# Nanobody substitutions against a bacterial FAS1-like dehydratase domain-containing protein

Target sequence: MSDADVAAKPVGLFDRSTKGLALPTVSVEVERGRIRFFAKALGESDPIHSDIAAAHAAGYPDLPAPPSFFMAIEAMADEERARLGQPSLVALLKCDFRRLLHGDESYAYHGLVFAGDALQLDTRIIDFYEKKGGLMEFVTIESSVSHAERGTLITATRTLLHRLG

Starting nanobody, numbered sequentially rather than by an antibody scheme: EVQLVESGGGQVETGGSLRLSCQASGSISLIFLMAWFRQRPGKEREFVATILSSNGRTTYGSSVKGRFTISRDNAKSTVYLQMNSLKPEDTAVYYCYALGFFFDSWGQGTQVTVSS

A model of the two together, with the target as the first chain:
Amino acid sequence: MSDADVAAKPVGLFDRSTKGLALPTVSVEVERGRIRFFAKALGESDPIHSDIAAAHAAGYPDLPAPPSFFMAIEAMADEERARLGQPSLVALLKCDFRRLLHGDESYAYHGLVFAGDALQLDTRIIDFYEKKGGLMEFVTIESSVSHAERGTLITATRTLLHRLG
Amino acid sequence: EVQLVESGGGQVETGGSLRLSCQASGSISLIFLMAWFRQRPGKEREFVATILSSNGRTTYGSSVKGRFTISRDNAKSTVYLQMNSLKPEDTAVYYCYALGFFFDSWGQGTQVTVSS
């Protein structure tokens, strides 16, 4: 079998020069309306996420965000990046939406987010790797959400991938 | 970034049915959930139904449970809201919503009018 019969490895699409890149820190403010809205979108019925009196009765200083609120924080941060003229993560990575899939995700919750919080989101492009002989290329992304007084509240690790062949 | 286009709104008599469609385009593989909301005259926007992308789990608002069904067709990147046994109080602008990794998005809305 000649070398000409071996299928060529597909060329990767991700911008691997972004390995190790830390996106500029983005600040977001958590509003009661955003928590209420997110809780409704998830079908969350617990009144602590929408009713101030219920939240206070449960011992919270304001509405606590429901589980998975990290995604709302990230959406708010992406809106703020756009307002600031900063590129989105998917633009920096040169994602091709026709081939792009999300992979694994892992979250660690170190504390609650409340309405009224001013938070910082930090995101870093960690590493790139391939599977299936380069037919699938992956990127690992780490993010953290922090509060100036209460420290790191949420850490997240996610992967994105292109299906190349 | 995802664009959402609703269709299927219109006028119908009490007790009738309508099916709304929401077609998604763009980075649709990143969508975590899709939902329907509505804004009734003089009211705030309220939750109607949600469907999760990962497992298709659905959740409904109490006022529509048993009458409305959210479903999806992955081949068409489309989410539907089947609305049965419609009442005048279902009159509203219905909005499609998508929440994904790194973004959320709203559709422009489609009017549903239920006449007595």
């Amino acid at each position: 079998m000649s070398d000409a019969d071996v299928a060529a490895k597909p060329v990767g699409l991700f911008d691997r020069s972004t390995k190790g890149l830390a996106l500029p820190t983005v600040s977001v403010e958590v509003e009661r309306g955003r928590i209420r809205f997110f809780a409704k979108a998830l079908g969350e019925s617990d009144p602590i996420h929408s009713d101030i009196a219920a939240a206070h009765a449960a011992g919270y200083p304001d509405l606590p965000a429901p589980p998975s609120f990290f995604m709302a924080i990230e959406a708010m941060a992406d809106e703020e990046r756009a307002r600031l003229g900063q590129p989105s993560l998917v633009a920096l990575l040169k994602c091709d939406f026709r081939r792009l899939l999300h992979g694994d995700e892992s979250y660690a919750y170190h504390g609650l987010v409340f309405a009224g919080d001013a938070l910082q989101l930090d995101t870093r492009i960690i590493d790139f790797y391939e599977k299936k002989g380069g037919l699938m290329e992956f990127v690992t992304i780490e993010s953290s959400v922090s509060h100036a007084e209460r420290g790191t509240l949420i850490t997240a690790t996610r992967t994105l991938l292109h299906r190349l062949g | 970034e995802v664009q959402l286009v609703e269709s299927g709104g219109g006028q119908v008599e009490t007790g009738g049915s309508l099916r709304l469609s929401c077609q998604a385009s763009g980075s649709i593989s990143l969508i975590f959930l899709m939902a329907w909301f509505r804004q009734r005259p003089g009211k705030e926007r309220e939750f109607v139904a949600t469907i999760l992308s990962s497992n298709g789990r659905t959740t409904y608002g109490s006022s529509v449970k048993g009458r409305f069904t959210i479903s999806r067709d992955n081949a068409k990147s489309t989410v539907y809201l089947q609305m049965n046994s419609l009442k005048p109080e279902d009159t509203a602008v219905y909005y499609c919503y998508a929440l994904g990794f790194f973004f959320d998005s709203w559709g422009q809305g489609t009017q549903v009018t239920v006449s007595s």

All structures, and all verdicts on whether binding rises, falls or holds, are computed rather than measured.

## Mutant 1

Would D104K, in CDR3, be considered an affinity-maturing change?

Result: No, it sharply erodes predicted affinity. The binder's Asp104 forms a salt bridge with target Arg34 and rests against Ala75, although it also lies near the like-charged Glu79. The lysine mutant cannot be placed reliably on the target, so its contacts offer no explanation. The starting design stays.

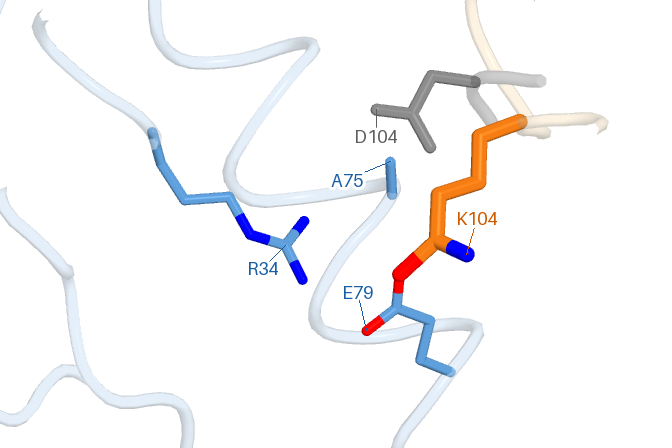
D104K near target Arg34, Ala75 and Glu79, with the old side chain gray, the new one orange and target residues blue. Each close-up shows one of several predicted models, with close polar atoms joined by dashes; a bond that most other predictions lack is treated as absent in the text.

## Mutant 2

How does T50M, in CDR2, affect recognition of the target?

Result: Predicted recognition suffers. The binder's Thr50 hydrogen-bonds to the backbone of target Ala41. Methionine touches Ala41 but has no hydroxyl to make that bond, and a new bond from binder Arg57 to the target's Leu42 backbone does not compensate. This site may suit a shorter side chain, and threonine stays.

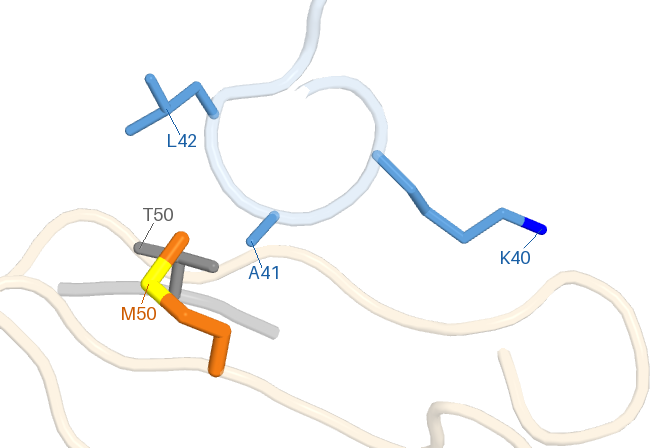
T50M with target Lys40, Ala41 and Leu42.

## Mutant 3

Does the binder bind the target better with G26I, in CDR1?

Result: Yes, it is predicted to bind better. Gly26 only grazes target Phe97, whereas isoleucine settles against the ring, joined by binder Val2 and Leu30. Binder Ser29 also shifts a hydrogen bond from the target's Leu100 backbone to that of His102. Covering the aromatic ring plausibly explains the gain, and this mutant becomes the best design so far.

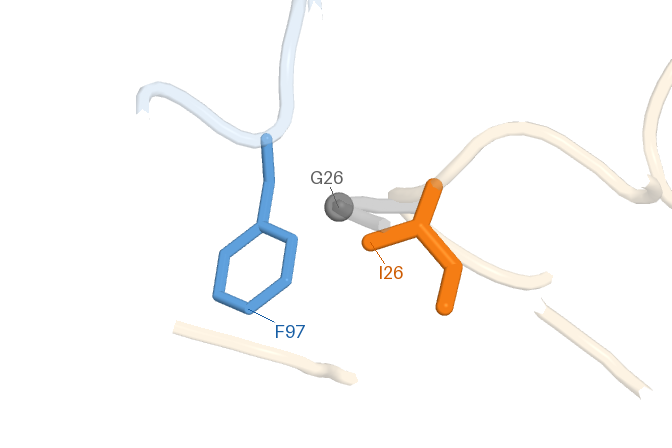
G26I beside target Phe97, with the old binder laid onto the new pose.

## Mutant 4

With Ile26 in place, is the D104K mutant better, worse or the same as the best design so far?

Result: Much worse, by prediction. This time the lysine can be modelled, and it replaces the like-charge encounter with target Glu79 by a salt bridge. However, binder Tyr97 leaves target Phe37, and binder Leu99 leaves Phe38 and Met71. Accommodating the long side chain may cost more hydrophobic contact than the charge pair repays, and the substitution is dropped.

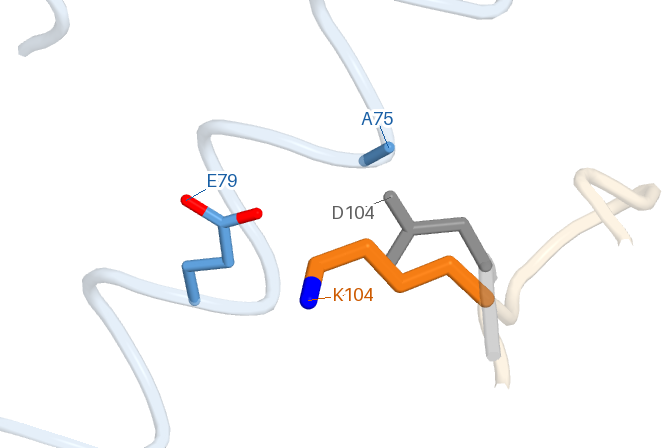
D104K with target Ala75 and Glu79.

## Mutant 5

Would L99F and F101R together, both in CDR3, mature affinity?

Result: No, predicted affinity falls steeply. Phe99 keeps the leucine's contacts with target Phe38 and Met71 and adds Ala72. Arg101 gives up the ring's contacts with target Met71, His102 and Glu105, gaining a salt bridge to Glu105 but approaching the positive Arg158. Lost aromatic packing and repulsion are plausible causes, though the two substitutions cannot be separated. Neither is kept.

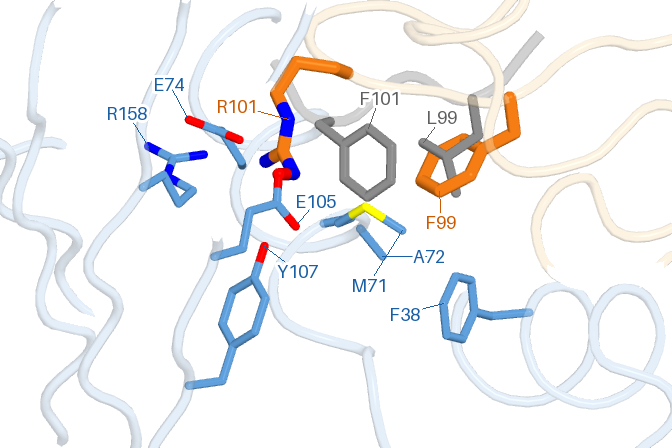
L99F and F101R among target Phe38, Met71, Glu105 and Arg158.

## Mutant 6

What does R57K, in CDR2, do to recognition?

Result: Recognition looks essentially the same in the model. The binder's Arg57 hydrogen-bonds to the backbone of target Leu42, while lysine finds no lasting partner. That bond therefore seems to contribute little. The best design so far keeps its arginine.

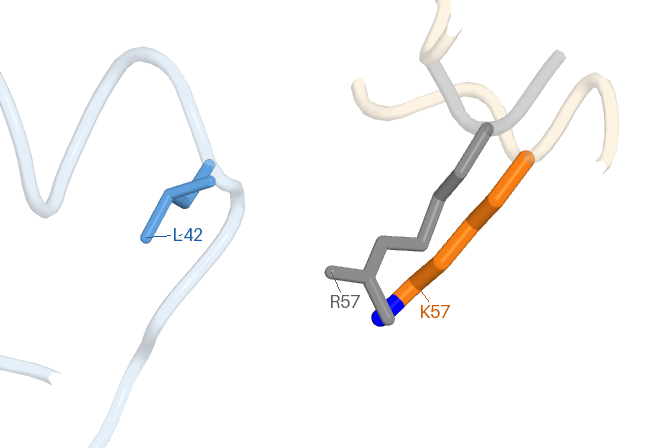
R57K near target Leu42.

## Mutant 7

Does G100D, in CDR3, make the binder bind better?

Result: No, predicted binding is far worse. Gly100 just brushes target Met71, whereas aspartate touches and hydrogen-bonds to target His102. Its neighbors rearrange: binder Leu99 loses Met71, and binder Phe101 gains other contacts but loses its backbone bond to Arg158. The loop may need glycine's small size or flexibility, so Gly100 stays.

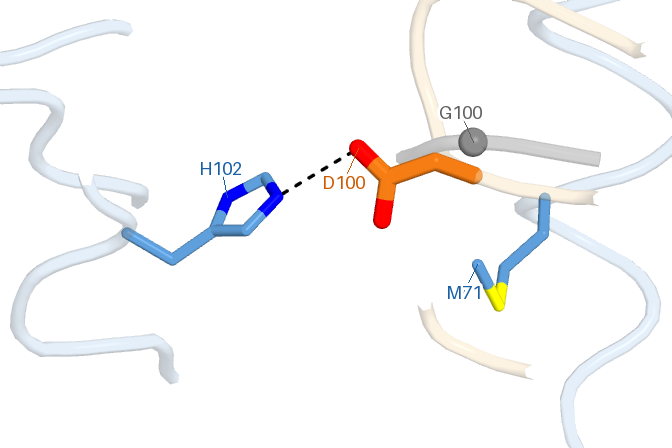
G100D with target Met71 and His102.

## Mutant 8

Is the mutant with I28V in CDR1 and L99I in CDR3 better, worse or the same as the best design so far?

Result: Better, according to the prediction. Neither residue at binder position 28 holds a steady target contact, and Ile99 meets target Phe38 and Met71 just as leucine does. Elsewhere, binder Leu33, Phe37 and Phe102 gain contacts with target Leu42, Ala41 and Glu74, respectively. Isoleucine's branching may seat the loops better, but this mutant alone cannot assign the credit. Both substitutions are carried forward.

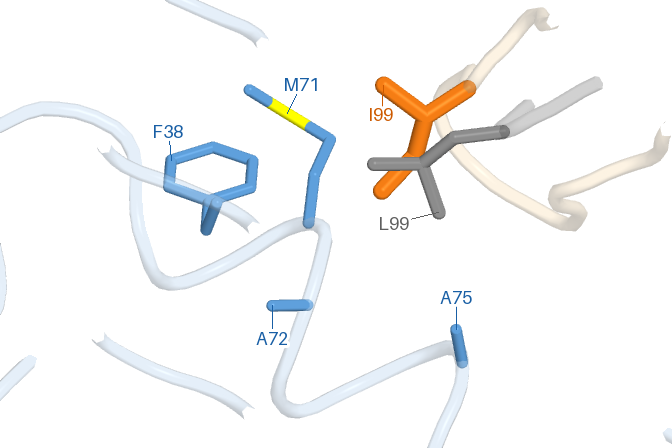
L99I with target Phe38, Met71, Ala72 and Ala75.

## Mutant 9

Would T50S be considered an affinity-maturing change?

Result: No, it erodes predicted affinity. Serine preserves the hydrogen bond to the target's Ala41 backbone but loses threonine's snug contact with that residue, even as binder Phe47 picks it up. Threonine's methyl group thus appears to matter alongside its hydroxyl, and Thr50 stays.

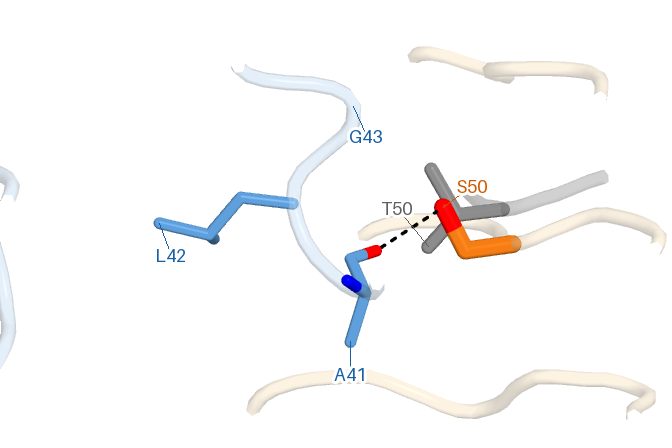
T50S with target Ala41, Leu42 and Gly43.

## Mutant 10

How does T50K affect recognition?

Result: Predicted recognition suffers badly. Lysine reaches past target Ala41 to touch Leu42 and bond to its backbone, while binder Thr59 loses target Gly43. As with methionine, a long side chain seems a poor fit beside this helix, and this one brings a charge without a salt bridge. It is not kept.

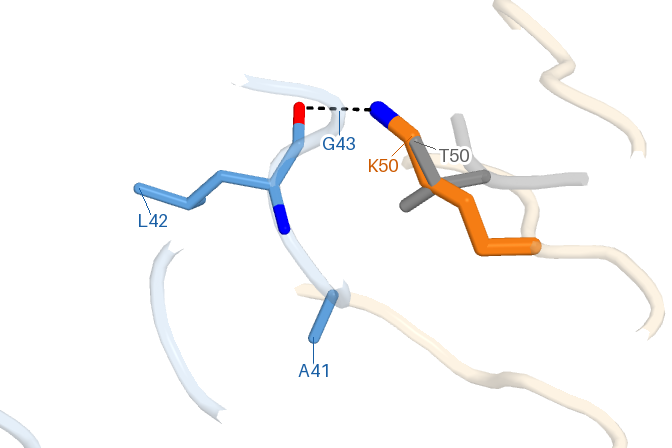
T50K with target Ala41, Leu42 and Gly43.

## Mutant 11

Does the binder bind better with L30K in CDR1 and T50V in CDR2?

Result: No, it is predicted to bind much worse. Binder Leu30 lies along target Leu100, Leu101 and His102, and Thr50 bonds to target Ala41. The mutant yields no trustworthy complex. Charging a hydrophobic contact and removing a hydroxyl could each do harm, but their shares are unknown. Both substitutions are dropped.

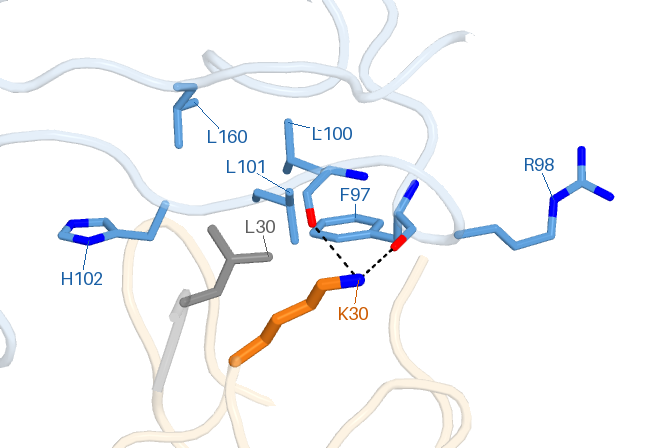
L30K near target Leu100, Leu101 and His102.

## Mutant 12

Is the D104G mutant better, worse or the same as the best design so far?

Result: Better, as modelled. Glycine gives up the salt bridge with target Arg34, but escapes the like charge of Glu79 and makes a backbone hydrogen bond to Asp78. Binder Phe32 and Leu33 gain target Phe38 and Phe37, respectively, while shedding other contacts, and binder Glu1 bonds to target Ser88. Since lysine fares badly here, the benefit probably comes from room for a close approach more than from charge alone. This becomes the best design so far.

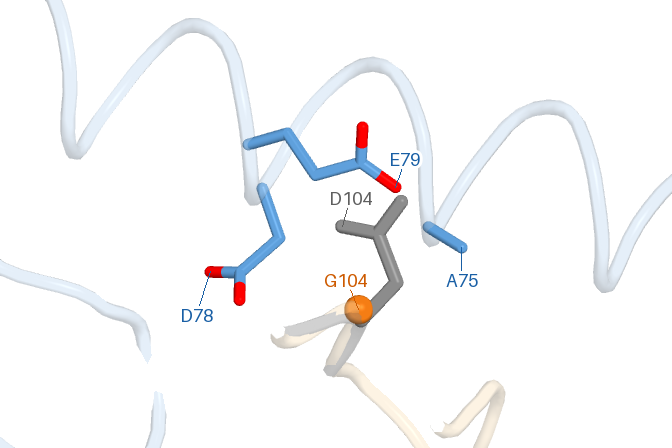
D104G with target Ala75, Asp78 and Glu79, with the old binder laid onto the new pose.

## Mutant 13

Would F103D, in CDR3, mature affinity?

Result: No, it causes a large predicted loss. Binder Phe103 only skims target Ala75 and Asp78, but aspartate puts a negative charge directly against Asp78. Binder Phe102 loses its contact and backbone bond with target Glu74, and binder Tyr97 loses its packing against Glu79. Repulsion from this acidic helix probably unsettles the loop. Phenylalanine stays.

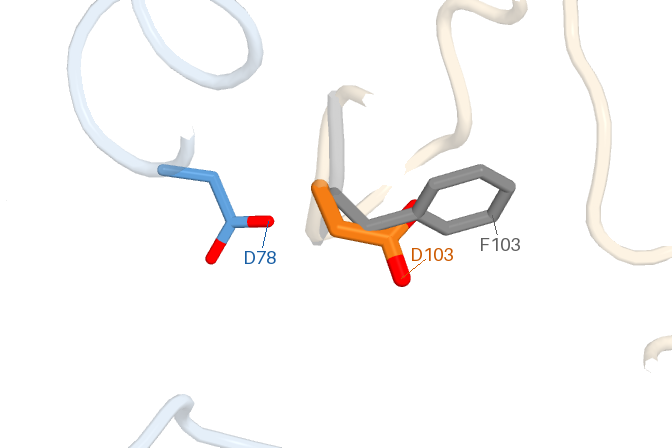
F103D beside target Asp78.

## Mutant 14

What do L30D in CDR1 and L52I in CDR2 do to recognition?

Result: Predicted recognition suffers greatly. Asp30 abandons the leucine's contacts with target Leu100 and Leu101 and scarcely reaches His102. Binder position 52 swaps target Leu42 for Ala41. Losing Leu30 is the likelier cause, echoing the L30K mutant, although neither mutant changes it alone. Both leucines stay.

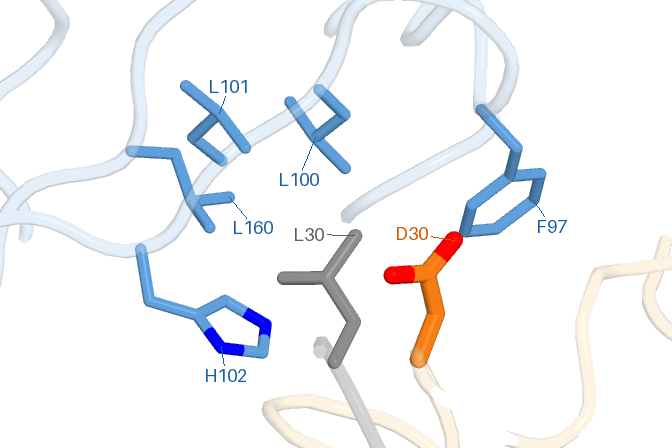
L30D near target Leu100, Leu101 and His102.

## Mutant 15

Does the binder bind better with I26T?

Result: No, predicted binding is about the same. Threonine still rests against target Phe97, suggesting that a small branched side chain is enough, even a partly polar one. Binder Glu1 comes near the like-charged target Asp78 without evident net cost. The best design so far retains Ile26.

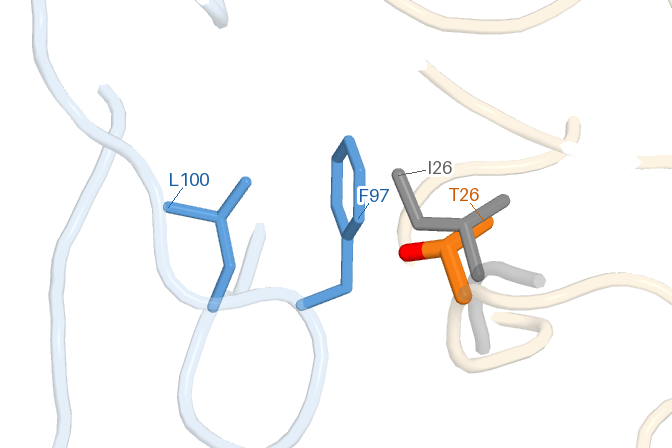
I26T with target Phe97 and Leu100.

## Mutant 16

Is the I99L mutant better, worse or the same as the best design so far?

Result: Worse, by prediction. Leucine keeps the isoleucine's contacts with target Phe38, Met71 and Ala75 and adds Ala72. Yet binder Leu33 loses target Phe38, Leu52 loses Leu42, and Phe102 loses its backbone bond to Glu74. This lone reversal supports a role for L99I in mutant 8, probably through how its shape positions other residues. Ile99 stays.

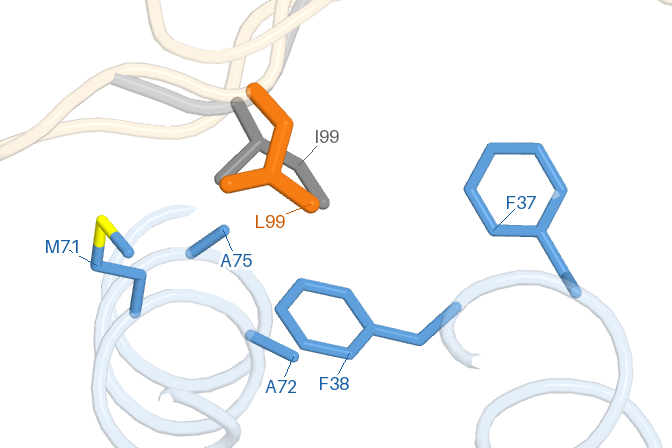
I99L with target Phe38, Met71, Ala72 and Ala75.

## What this target wants from a binder

The best design overall is mutant 12, carrying G26I, I28V, L99I and D104G. It is predicted to bind far better than the starting design, with a confidently modelled interface.

Final sequence: EVQLVESGGGQVETGGSLRLSCQASISVSLIFLMAWFRQRPGKEREFVATILSSNGRTTYGSSVKGRFTISRDNAKSTVYLQMNSLKPEDTAVYYCYAIGFFFGSWGQGTQVTVSS

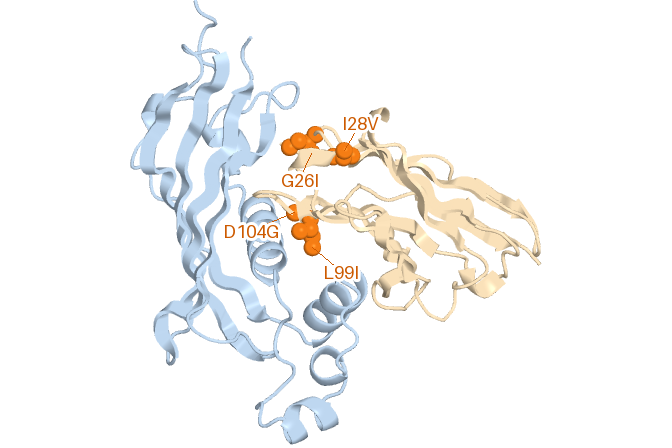
The whole final complex, with the target pale blue, the binder pale orange and side chains that differ from the start as orange spheres.

The predictions favor hydrophobic cover for target Phe37, Phe38, Leu42 and Met71, supplied by binder Phe32, Leu33 and Ile99, with isoleucine preferred to leucine at 99. Binder Phe101 and Phe102 extend the interface toward the target's strands, reaching His102 and Leu160, respectively. In CDR1, isoleucine or threonine at 26 suits target Phe97, and leucine at 30 appears to suit Leu100 through His102. Beside target Ala41, threonine at binder position 50 beats both smaller and longer side chains, while position 57 tolerates arginine or lysine.

Along the target's acidic helix, the models favor backbone hydrogen bonds from binder Phe102 and Gly104 to Glu74 and Asp78, and they prefer glycine at 100 as well. They disfavor aspartate at 100 or 103, lysine at 50 or 104 and, less certainly, charge at 30 or 101. On this surface, a new salt bridge is not expected to pay if it displaces hydrophobic contacts.